The surface covered by this binder ran from the face of a helix, across neighbouring strands, and out to a set of loops. It offered nonpolar side chains to lean on and exposed backbone for hydrogen bonds, with charged residues along its borders. It belonged to a probable nicotinate-nucleotide adenylyltransferase from Bacillota.

The target sequence: MKLGILGATFDPVHKAHLQMAKYALDYCEYVLLTPCTKPPHKDHDSITEDSTRYMLLCLALDGYERLIASDIELKRETTTYTIDTLRQVKEEYPAFDEIVYIIGADTLFQLTTWKEHEEVFKLCSFLVFEREGFTRKQIHERIDILKKDYNANIIFDIRSVSEISSSVIRKAIVEGDDSIEWMLDKRVYRYIKENGIYK

The starting design, an 80-residue minibinder: MDELLEEVSEALKNKKSPGAFIEFFKKAKDEEQAERIKKFFEKQVEILEKDKNNEAAYKQLILLKQALKLFKLYKINKKK

Predicted structure:
Amino acid sequence: MKLGILGATFDPVHKAHLQMAKYALDYCEYVLLTPCTKPPHKDHDSITEDSTRYMLLCLALDGYERLIASDIELKRETTTYTIDTLRQVKEEYPAFDEIVYIIGADTLFQLTTWKEHEEVFKLCSFLVFEREGFTRKQIHERIDILKKDYNANIIFDIRSVSEISSSVIRKAIVEGDDSIEWMLDKRVYRYIKENGIYK
Amino acid sequence: MDELLEEVSEALKNKKSPGAFIEFFKKAKDEEQAERIKKFFEKQVEILEKDKNNEAAYKQLILLKQALKLFKLYKINKKK
């Protein structure tokens, strides 16, 4: 069995995250969506902020039995690295003999900056979705390099993912700009509005 | 009386996260006890569905439904 992992801040979770997670179900029996810890300021309550991001994710995933919010990275009190998540997932979910790590094309060009990236390539395969700023030719060329240099297992899915950014959403909410409603699950948007999140 | 189900009921009243609820499934001594915990959560989902206009009940409902998904995943991986 294959287990997908989609790691992001989910601040907030948006429809591009959901699109990638749903498409990944063609490759995986289940997908874990794993919010990472935000770098906190000392005056921030990172536990409350983490719990808020987790709650938004749970709202967005309601009704999707094979898409699961996991707090595996939020439980760590130290800097979260993907290698640590992969090791923990292999330990906790041994019935899944393959991990599929889900990324956008922008991340594909950053993989060699990851802690222990050579070991990461051994522990999982990657599922890559096309993103603005990268042509299919550039993506294929990058995949070929990673395959040659690291024996990486990389799958490129050409299905379109909406160009949505959590930072654009957060900025719009601060400014009272409601034009970004379409970017969010309706339950997530309502929760944000009703609870004054990002204000 | 002093069963794991009382701990589960108390955690539910204190609005614990889904991660806390999965720990109760890990504490189950056998499949029968794990199934009783699962059924208790399913019953609470049914109750909370009827009161979801209450904001606190709705939040609890969403977290508990997520915990049930995690339980399915945990059960797939549990060794006998």
């Amino acid at each position: 069995m294959k287990l997908g992992i989609l790691g992001a801040t989910f601040d907030p979770v948006h429809k591009a995250h959901l699109q990638m997670a749903k498409y990944a179900l063609d490759y995986c029996e289940y997908v874990l969506l794993t919010p990472c810890t935000k770098p906190p300021h000392k005056d921030h309550d990172s536990i409350t902020e983490d719990s808020t991001r987790y709650m938004l994710l749970c709202l967005a995933l309601d009704g999707y039995e094979r898409l699961i919010a996991s707090d595996i990275e939020l439980k760590r009190e130290t800097t979260t690295y993907t290698i640590d998540t992969l090791r923990q997932v292999k330990e906790e979910y041994p019935a899944f003999d393959e991990i599929v790590y889900i990324i956008g094309a922008d991340t594909l060009f950053q993989l060699t900056t990851w802690k222990e990236h050579e070991e990461v390539f051994k522990l999982c395969s990657f599922l890559v979705f096309e993103r603005e700023g990268f042509t299919r030719k550039q993506i294929h060329e990058r995949i070929d390099i990673l395959k040659k240099d690291y024996n990486a297992n990389i799958i490129f899915d050409i299905r379109s993912v909406s160009e949505i950014s959590s930072s654009v959403i957060r900025k719009a909410i601060v400014e009272g700009d409601d034009s970004i409603e379409w970017m969010l699950d309706k339950r997530v948007y309502r929760y944000i509005k009703e609870n004054g999140i990002y204000k | 009386m002093d069963e794991l189900l009382e701990e589960v009921s108390e955690a539910l009243k204190n609005k614990k996260s889904p991660g806390a609820f999965i720990e109760f499934f890990k504490k189950a001594k056998d499949e029968e006890q794990a199934e009783r915990i699962k059924k208790f959560f399913e019953k609470q989902v049914e109750i909370l569905e009827k009161d979801k206009n209450n904001e606190a009940a709705y939040k609890q409902l969403i977290l508990l439904k997520q915990a049930l998904k995690l339980f399915k995943l945990y059960k797939i991986n549990k060794k006998k």

The binder laid its fourth helix along this surface, with its second helix touching one side. All structures and outcomes here were computed from models of the interface, not measured. Each candidate put substitutions into the working design, the best binder so far, and was compared with it.

## Candidate 1: positions 73 and 77

We begin with leucine 73 to alanine and asparagine 77 to methionine. The modelled interaction got much weaker. The binder's Leu73 had nestled among the target's Tyr30, Ile68, Tyr93 and Phe96, whereas alanine reached only Tyr30. Methionine kept a backbone hydrogen bond with the target's Ala95 but lost Pro94. Emptying the nonpolar cluster was a likely cost, though the two effects could not be separated.

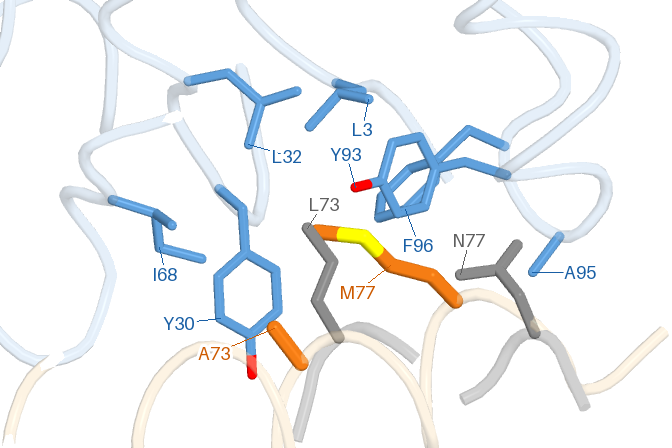
Leucine 73 to alanine and asparagine 77 to methionine near the target's Tyr30, Tyr93 and Phe96, with old side chains gray, new ones orange and target residues blue. Throughout, dashed lines are the polar contacts of just the one model drawn; the description keeps to bonds found in a majority of the models.

## Candidate 2: positions 59 and 76

Lysine 59 to glutamate, with isoleucine 76 to leucine, left the modelled interaction about the same. Glutamate still lay against the target's Met55 and Tyr191 and added a hydrogen bond to that tyrosine, while leucine took over the contact with Tyr30. The new bond brought no evident net benefit, and the starting design stayed.

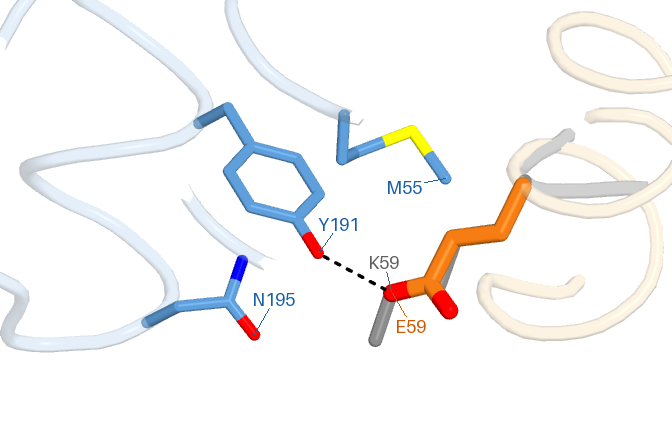
Lysine 59 to glutamate beside the target's Met55, Tyr191 and Asn195.

## Candidate 3: positions 58 and 69

With tyrosine 58 to leucine and lysine 69 to methionine, the modelled interaction got weaker. Position 58 lost touch with the target's Leu59. The binder's Lys69 had hydrogen-bonded to the backbone of the target's Leu61, Tyr64 and Leu67. Methionine, similar in length but without an amino group, merely rested against Glu65 and Ile68. Either loss could have mattered.

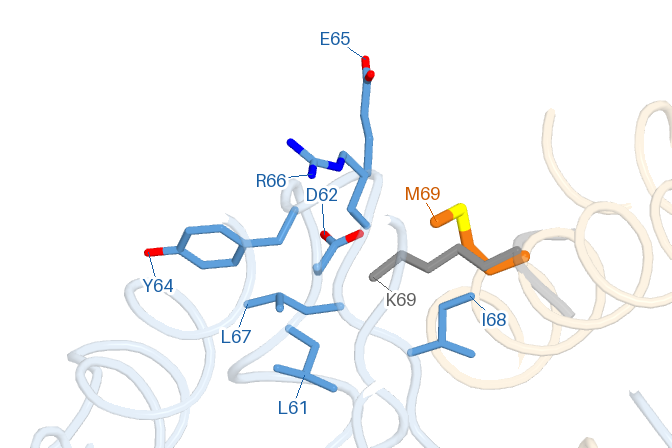
Lysine 69 to methionine near the target's Leu61, Tyr64, Leu67 and Ile68.

## Candidate 4: positions 17 and 59

Serine 17 to alanine and lysine 59 to aspartate made little difference to the modelled interaction. Neither residue at 17 held a steady contact. The short aspartate kept the target's Met55 but no longer reached Tyr191, a loss that seemed tolerable. Neither substitution was retained.

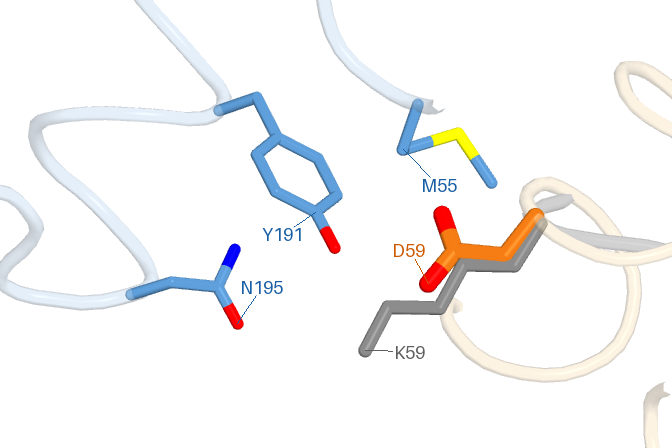
Lysine 59 to aspartate with the target's Met55 and Tyr191.

## Candidate 5: positions 69, 70 and 72

Next came lysine 69 to glycine, leucine 70 to valine and lysine 72 to arginine, and the modelled interaction weakened sharply. Glycine gave up the lysine's hydrogen bonds, and both it and valine only grazed the target's Ile68. Arginine failed to preserve the salt bridge to the target's Glu65. Glycine's flexibility may also have loosened the helix.

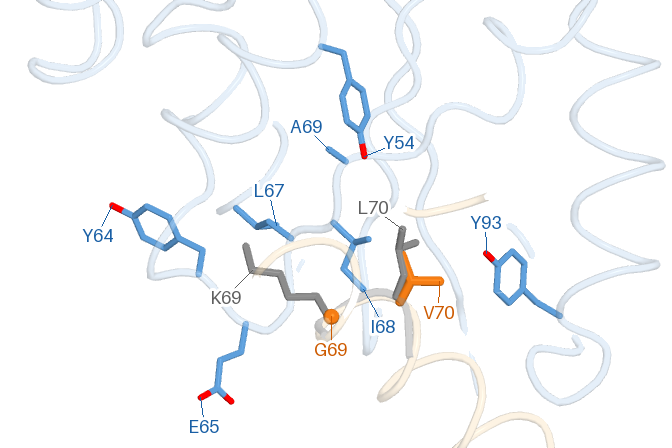
Lysine 69 to glycine and leucine 70 to valine around the target's Tyr64, Leu67 and Ile68.

## Candidate 6: positions 19 and 66

Glycine 19 to serine and glutamine 66 to valine made the modelled interaction stronger. Glycine had only brushed the target's Asp71 and Lys75; serine hydrogen-bonded to the first and leaned on the second. Valine kept the target's Cys58 but gave up Ile68 and Ala69, including a backbone hydrogen bond. The serine's bond or the valine's compact nonpolar fit might have repaid that loss. This became the working design.

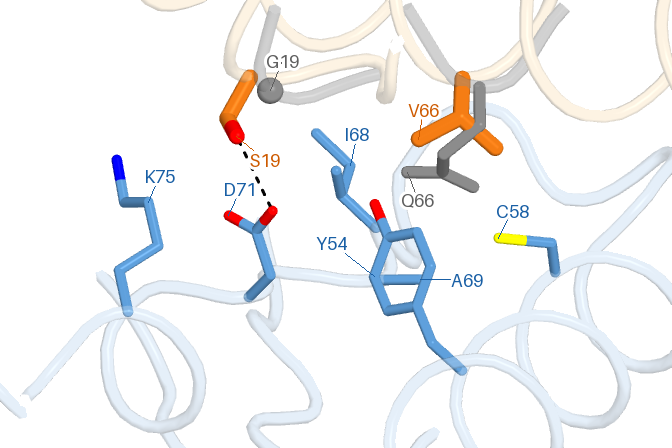
Glycine 19 to serine and glutamine 66 to valine with the target's Asp71, Lys75, Cys58 and Ala69.

## Candidate 7: positions 22, 59 and 70

After isoleucine 22 to valine, lysine 59 to glutamate and leucine 70 to isoleucine, the modelled interaction was essentially unchanged. Position 22 stayed off the interface, and isoleucine kept the contact with the target's Ile68. Glutamate again hydrogen-bonded to the target's Tyr191, but the set was not adopted.

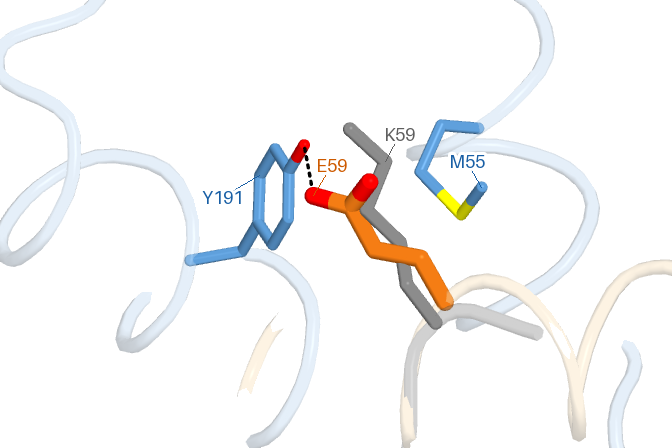
Lysine 59 to glutamate next to the target's Met55 and Tyr191.

## Candidate 8: positions 11, 17 and 66

This candidate combined alanine 11 to leucine, serine 17 to aspartate and valine 66 to glutamine. The modelled interaction got weaker. Glutamine recovered its earlier contacts, including the bond to the target's Ala69, and position 11 had no steady partner. Aspartate, however, sat close to the target's Asp71. Repulsion between like charges was one plausible cause, and the loss of valine another.

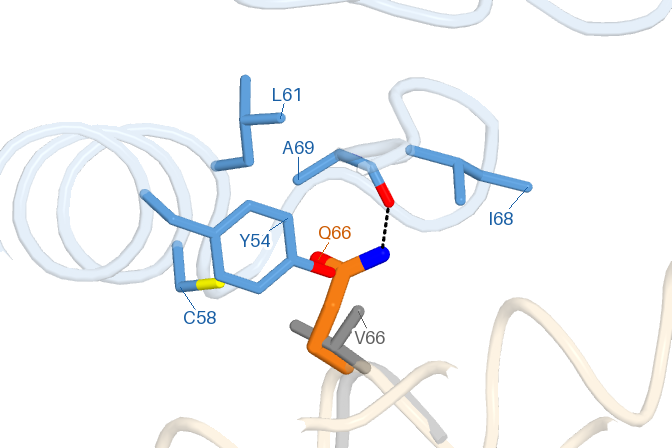
Valine 66 to glutamine near the target's Cys58, Ile68 and Ala69.

## Candidate 9: positions 18, 62 and 70

Proline 18 to asparagine, isoleucine 62 to proline and leucine 70 to isoleucine weakened the modelled interaction. Positions 18 and 70 kept their partners. Proline at 62 still met the target's Met55, Cys58 and Leu59 but lost Asp62. Proline lacks the amide hydrogen a helix needs, so it may have shifted the binder: its Tyr58 changed partners, and its Ser19 lost the bond to the target's Asp71.

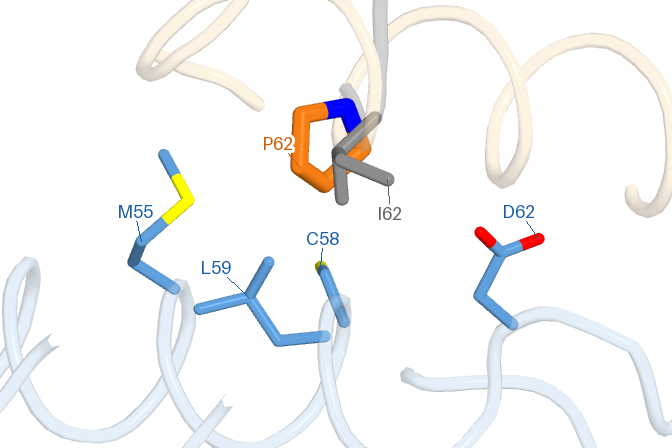
Isoleucine 62 to proline facing the target's Met55, Cys58, Leu59 and Asp62.

## Candidate 10: positions 72 and 73

Lysine 72 to glutamate and leucine 73 to phenylalanine gave a far weaker modelled interaction. Position 72, by now only skimming the target's Tyr30, lost contact. Phenylalanine kept all of leucine's partners and added the target's Leu3 and Leu32, so lost contacts hardly explained the result. The ring may have crowded the site, or the charge reversal may have been costly.

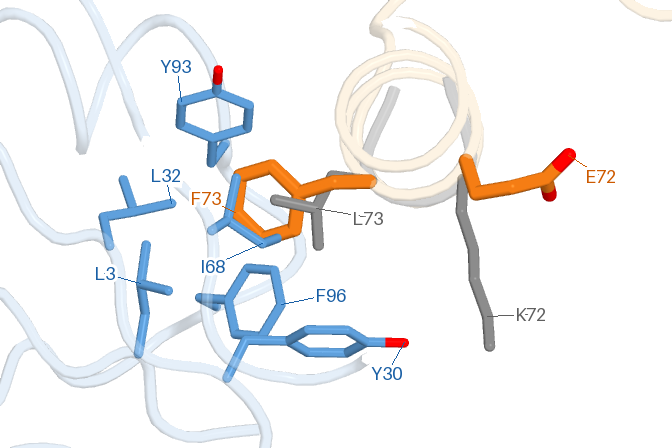
Lysine 72 to glutamate and leucine 73 to phenylalanine by the target's Leu3, Tyr30, Leu32 and Phe96.

## Candidate 11: positions 59, 66 and 75

The substitutions were lysine 59 to glutamate, valine 66 to asparagine and lysine 75 to leucine, and the modelled interaction held level. Asparagine kept the target's Cys58 and hydrogen-bonded to Tyr54 and the Ala69 backbone. Glutamate bonded to Tyr191, while the binder's position 75 stayed clear. Polar groups must shed water to make such bonds, which may explain the lack of gain. The working design stood.

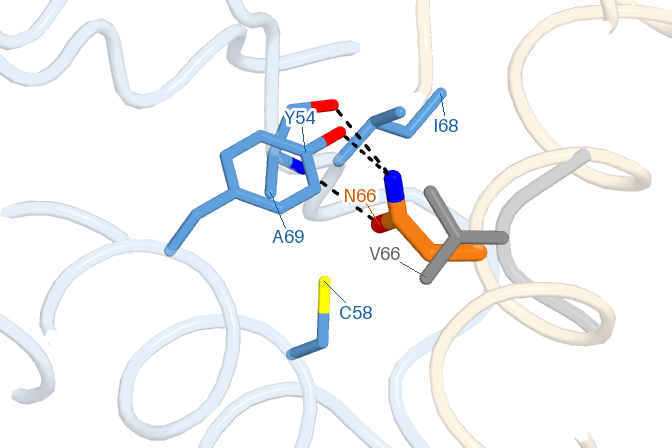
Valine 66 to asparagine among the target's Tyr54, Cys58 and Ala69.

## Candidate 12: positions 69 and 73

Lysine 69 to arginine, paired with leucine 73 to valine, left the modelled interaction weaker. Arginine formed a salt bridge with the target's Asp62 in place of lysine's backbone hydrogen bonds, suggesting that positive charge alone did not reproduce the fit. The smaller valine kept the target's aromatic cluster but fell short of Ile68.

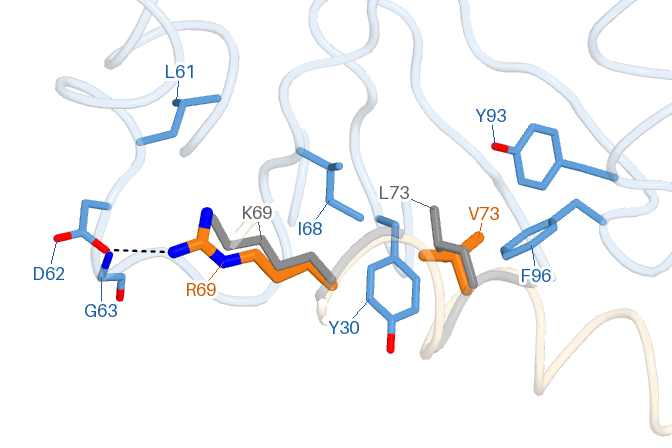
Lysine 69 to arginine and leucine 73 to valine with the target's Asp62, Ile68 and Tyr93.

## Candidate 13: positions 55, 73 and 76

With glutamate 55 to lysine, leucine 73 to arginine and isoleucine 76 to glutamine, the modelled interaction got much weaker. The binder could not be placed reliably, so there were no new contacts to read. A charged arginine would be expected to suit leucine's nonpolar site poorly, but that remained an inference.

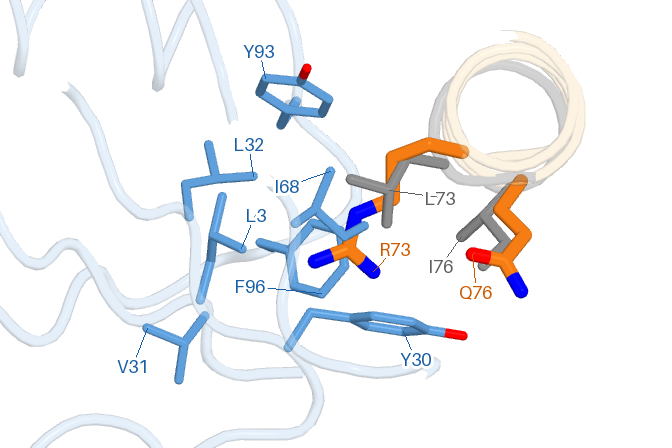
Leucine 73 to arginine and isoleucine 76 to glutamine, laid onto the earlier design's pose, near the target's Tyr30, Ile68 and Phe96.

## Candidate 14: positions 66 and 76

Valine 66 to asparagine and isoleucine 76 to lysine produced no clear change in the modelled interaction. Asparagine repeated its bonds to the target's Tyr54 and Ala69. Lysine kept the target's Tyr30 and also touched Met1, its long carbon chain perhaps standing in for isoleucine. The pair was not carried forward.

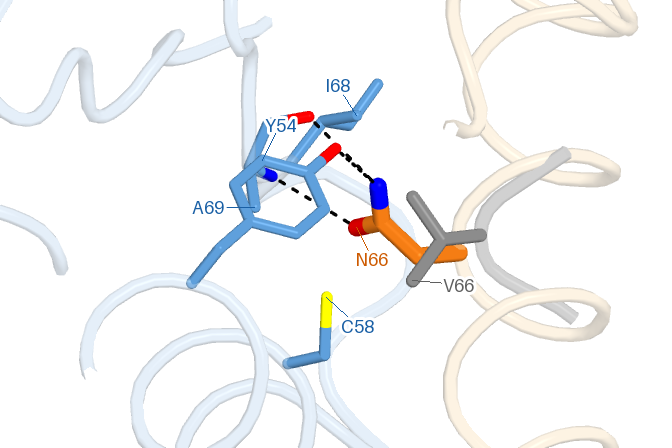
Valine 66 to asparagine beside the target's Tyr54, Cys58 and Ala69.

## Candidate 15: positions 65, 66 and 76

Lysine 65 to histidine, valine 66 to tyrosine and isoleucine 76 to threonine weakened the modelled interaction greatly. Histidine reduced the salt bridge with the target's Asp62 to a hydrogen bond. Tyrosine gained the target's Tyr54 and Ala69, and threonine gained Met1 and Phe96. Yet the binder's Lys59 and Leu70 lost their contacts, hinting that the bulky ring had nudged the helix away.

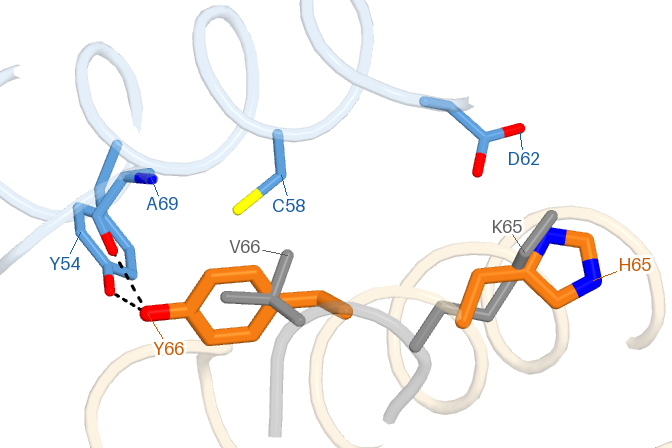
Lysine 65 to histidine and valine 66 to tyrosine near the target's Asp62, Tyr54 and Cys58.

## Candidate 16: positions 58, 73 and 77

Here tyrosine 58 to phenylalanine joined leucine 73 to proline and asparagine 77 to serine. The modelled interaction became far weaker. Phenylalanine kept the target's Leu59 and added Tyr191. Proline retained leucine's partners but probably strained the helix. Serine touched only the target's Tyr93, giving up Pro94, Phe96 and the hydrogen bond to Ala95.

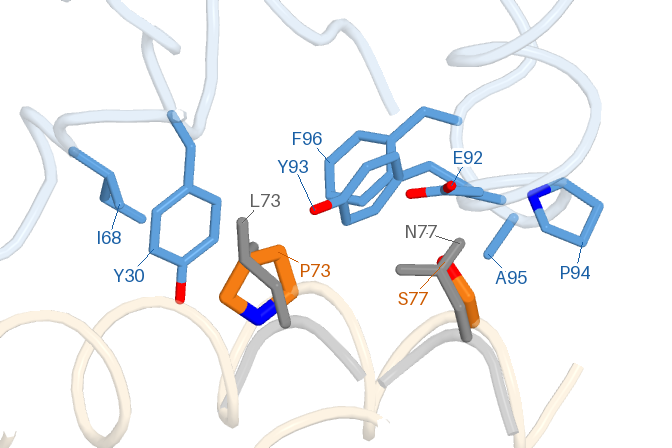
Leucine 73 to proline and asparagine 77 to serine by the target's Tyr93, Pro94, Ala95 and Phe96.

## Candidate 17: positions 65 and 72

Following lysine 65 to leucine and lysine 72 to alanine, the modelled interaction got weaker. Leucine could not replace the salt bridge to the target's Asp62, and alanine lost only a glancing contact with Tyr30. The bridge was the more obvious loss, though both substitutions removed positive charge near an acidic stretch of the target.

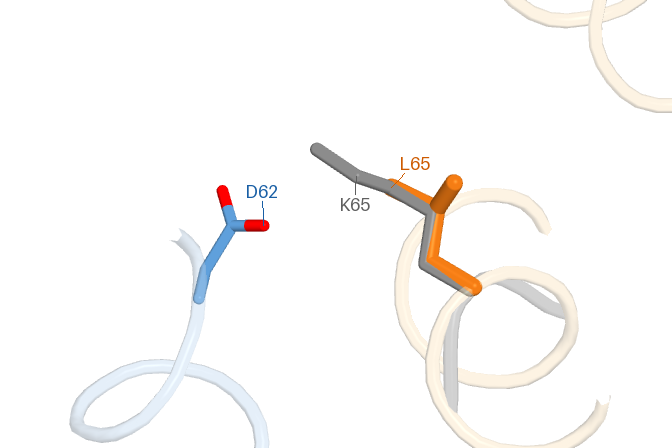
Lysine 65 to leucine opposite the target's Asp62.

## Candidate 18: positions 22, 53 and 59

Isoleucine 22 to valine, asparagine 53 to glutamate and lysine 59 to glutamate strengthened the modelled interaction. Positions 22 and 53 made no steady contact. Glutamate 59 bonded to the target's Tyr191, and the binder's Glu55 to the target's Asn195. Both bonds had appeared in candidate 7 without a gain, so contacts did not explain the result. This candidate differed from that one only in having Glu53 and keeping Leu70. All three substitutions were kept.

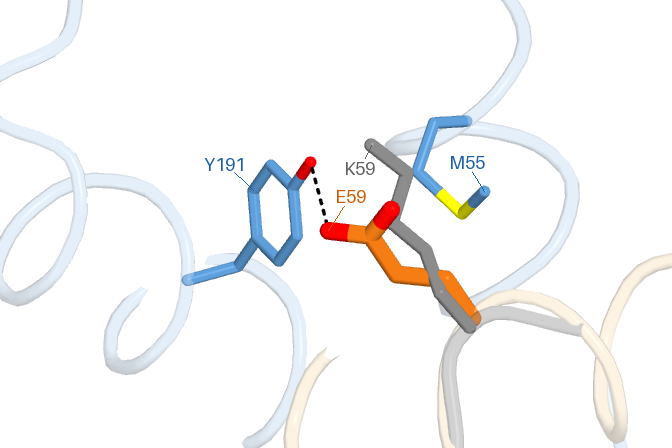
Lysine 59 to glutamate against the target's Met55 and Tyr191.

## The design and its target

Candidate 18 was the best overall, with a confidently predicted interface and a stronger modelled interaction than the start. It carried Ser19, Val22, Glu53, Glu59 and Val66.

The final sequence: MDELLEEVSEALKNKKSPSAFVEFFKKAKDEEQAERIKKFFEKQVEILEKDKENEAAYEQLILLKVALKLFKLYKINKKK

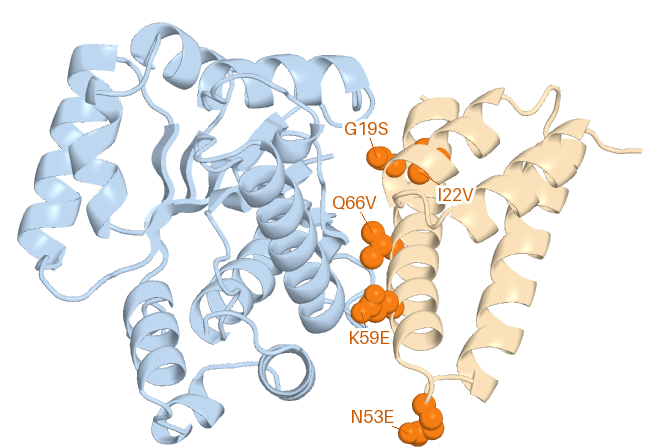
The final complex, with the target pale blue, the binder pale orange and side chains that differ from the start as orange spheres.

Because substitutions always came in groups, the lessons rested on recurring patterns. The predictions favored an unbroken fourth helix with a well-fitted nonpolar face: Ile62 and Leu63 on the target's helix, Leu70 on its Ile68, and Leu73 in the cluster around its Tyr30, Tyr93 and Phe96. Every candidate that replaced Leu73 fared worse, whether the newcomer was smaller, larger or charged.

They also favored Lys69 for the backbone of the target's Leu61, Tyr64 and Leu67, Lys65 for its Asp62, Asn77 for its Ala95, and Ser19 for its Asp71. On the binder, a compact valine or asparagine suited position 66, while 59 and 76 tolerated several side chains. The predictions argued against proline or glycine within the interface helix, large rings at 66 or 73, and an acidic residue beside the target's Asp71. Extra contacts alone were no guarantee of a stronger modelled interaction.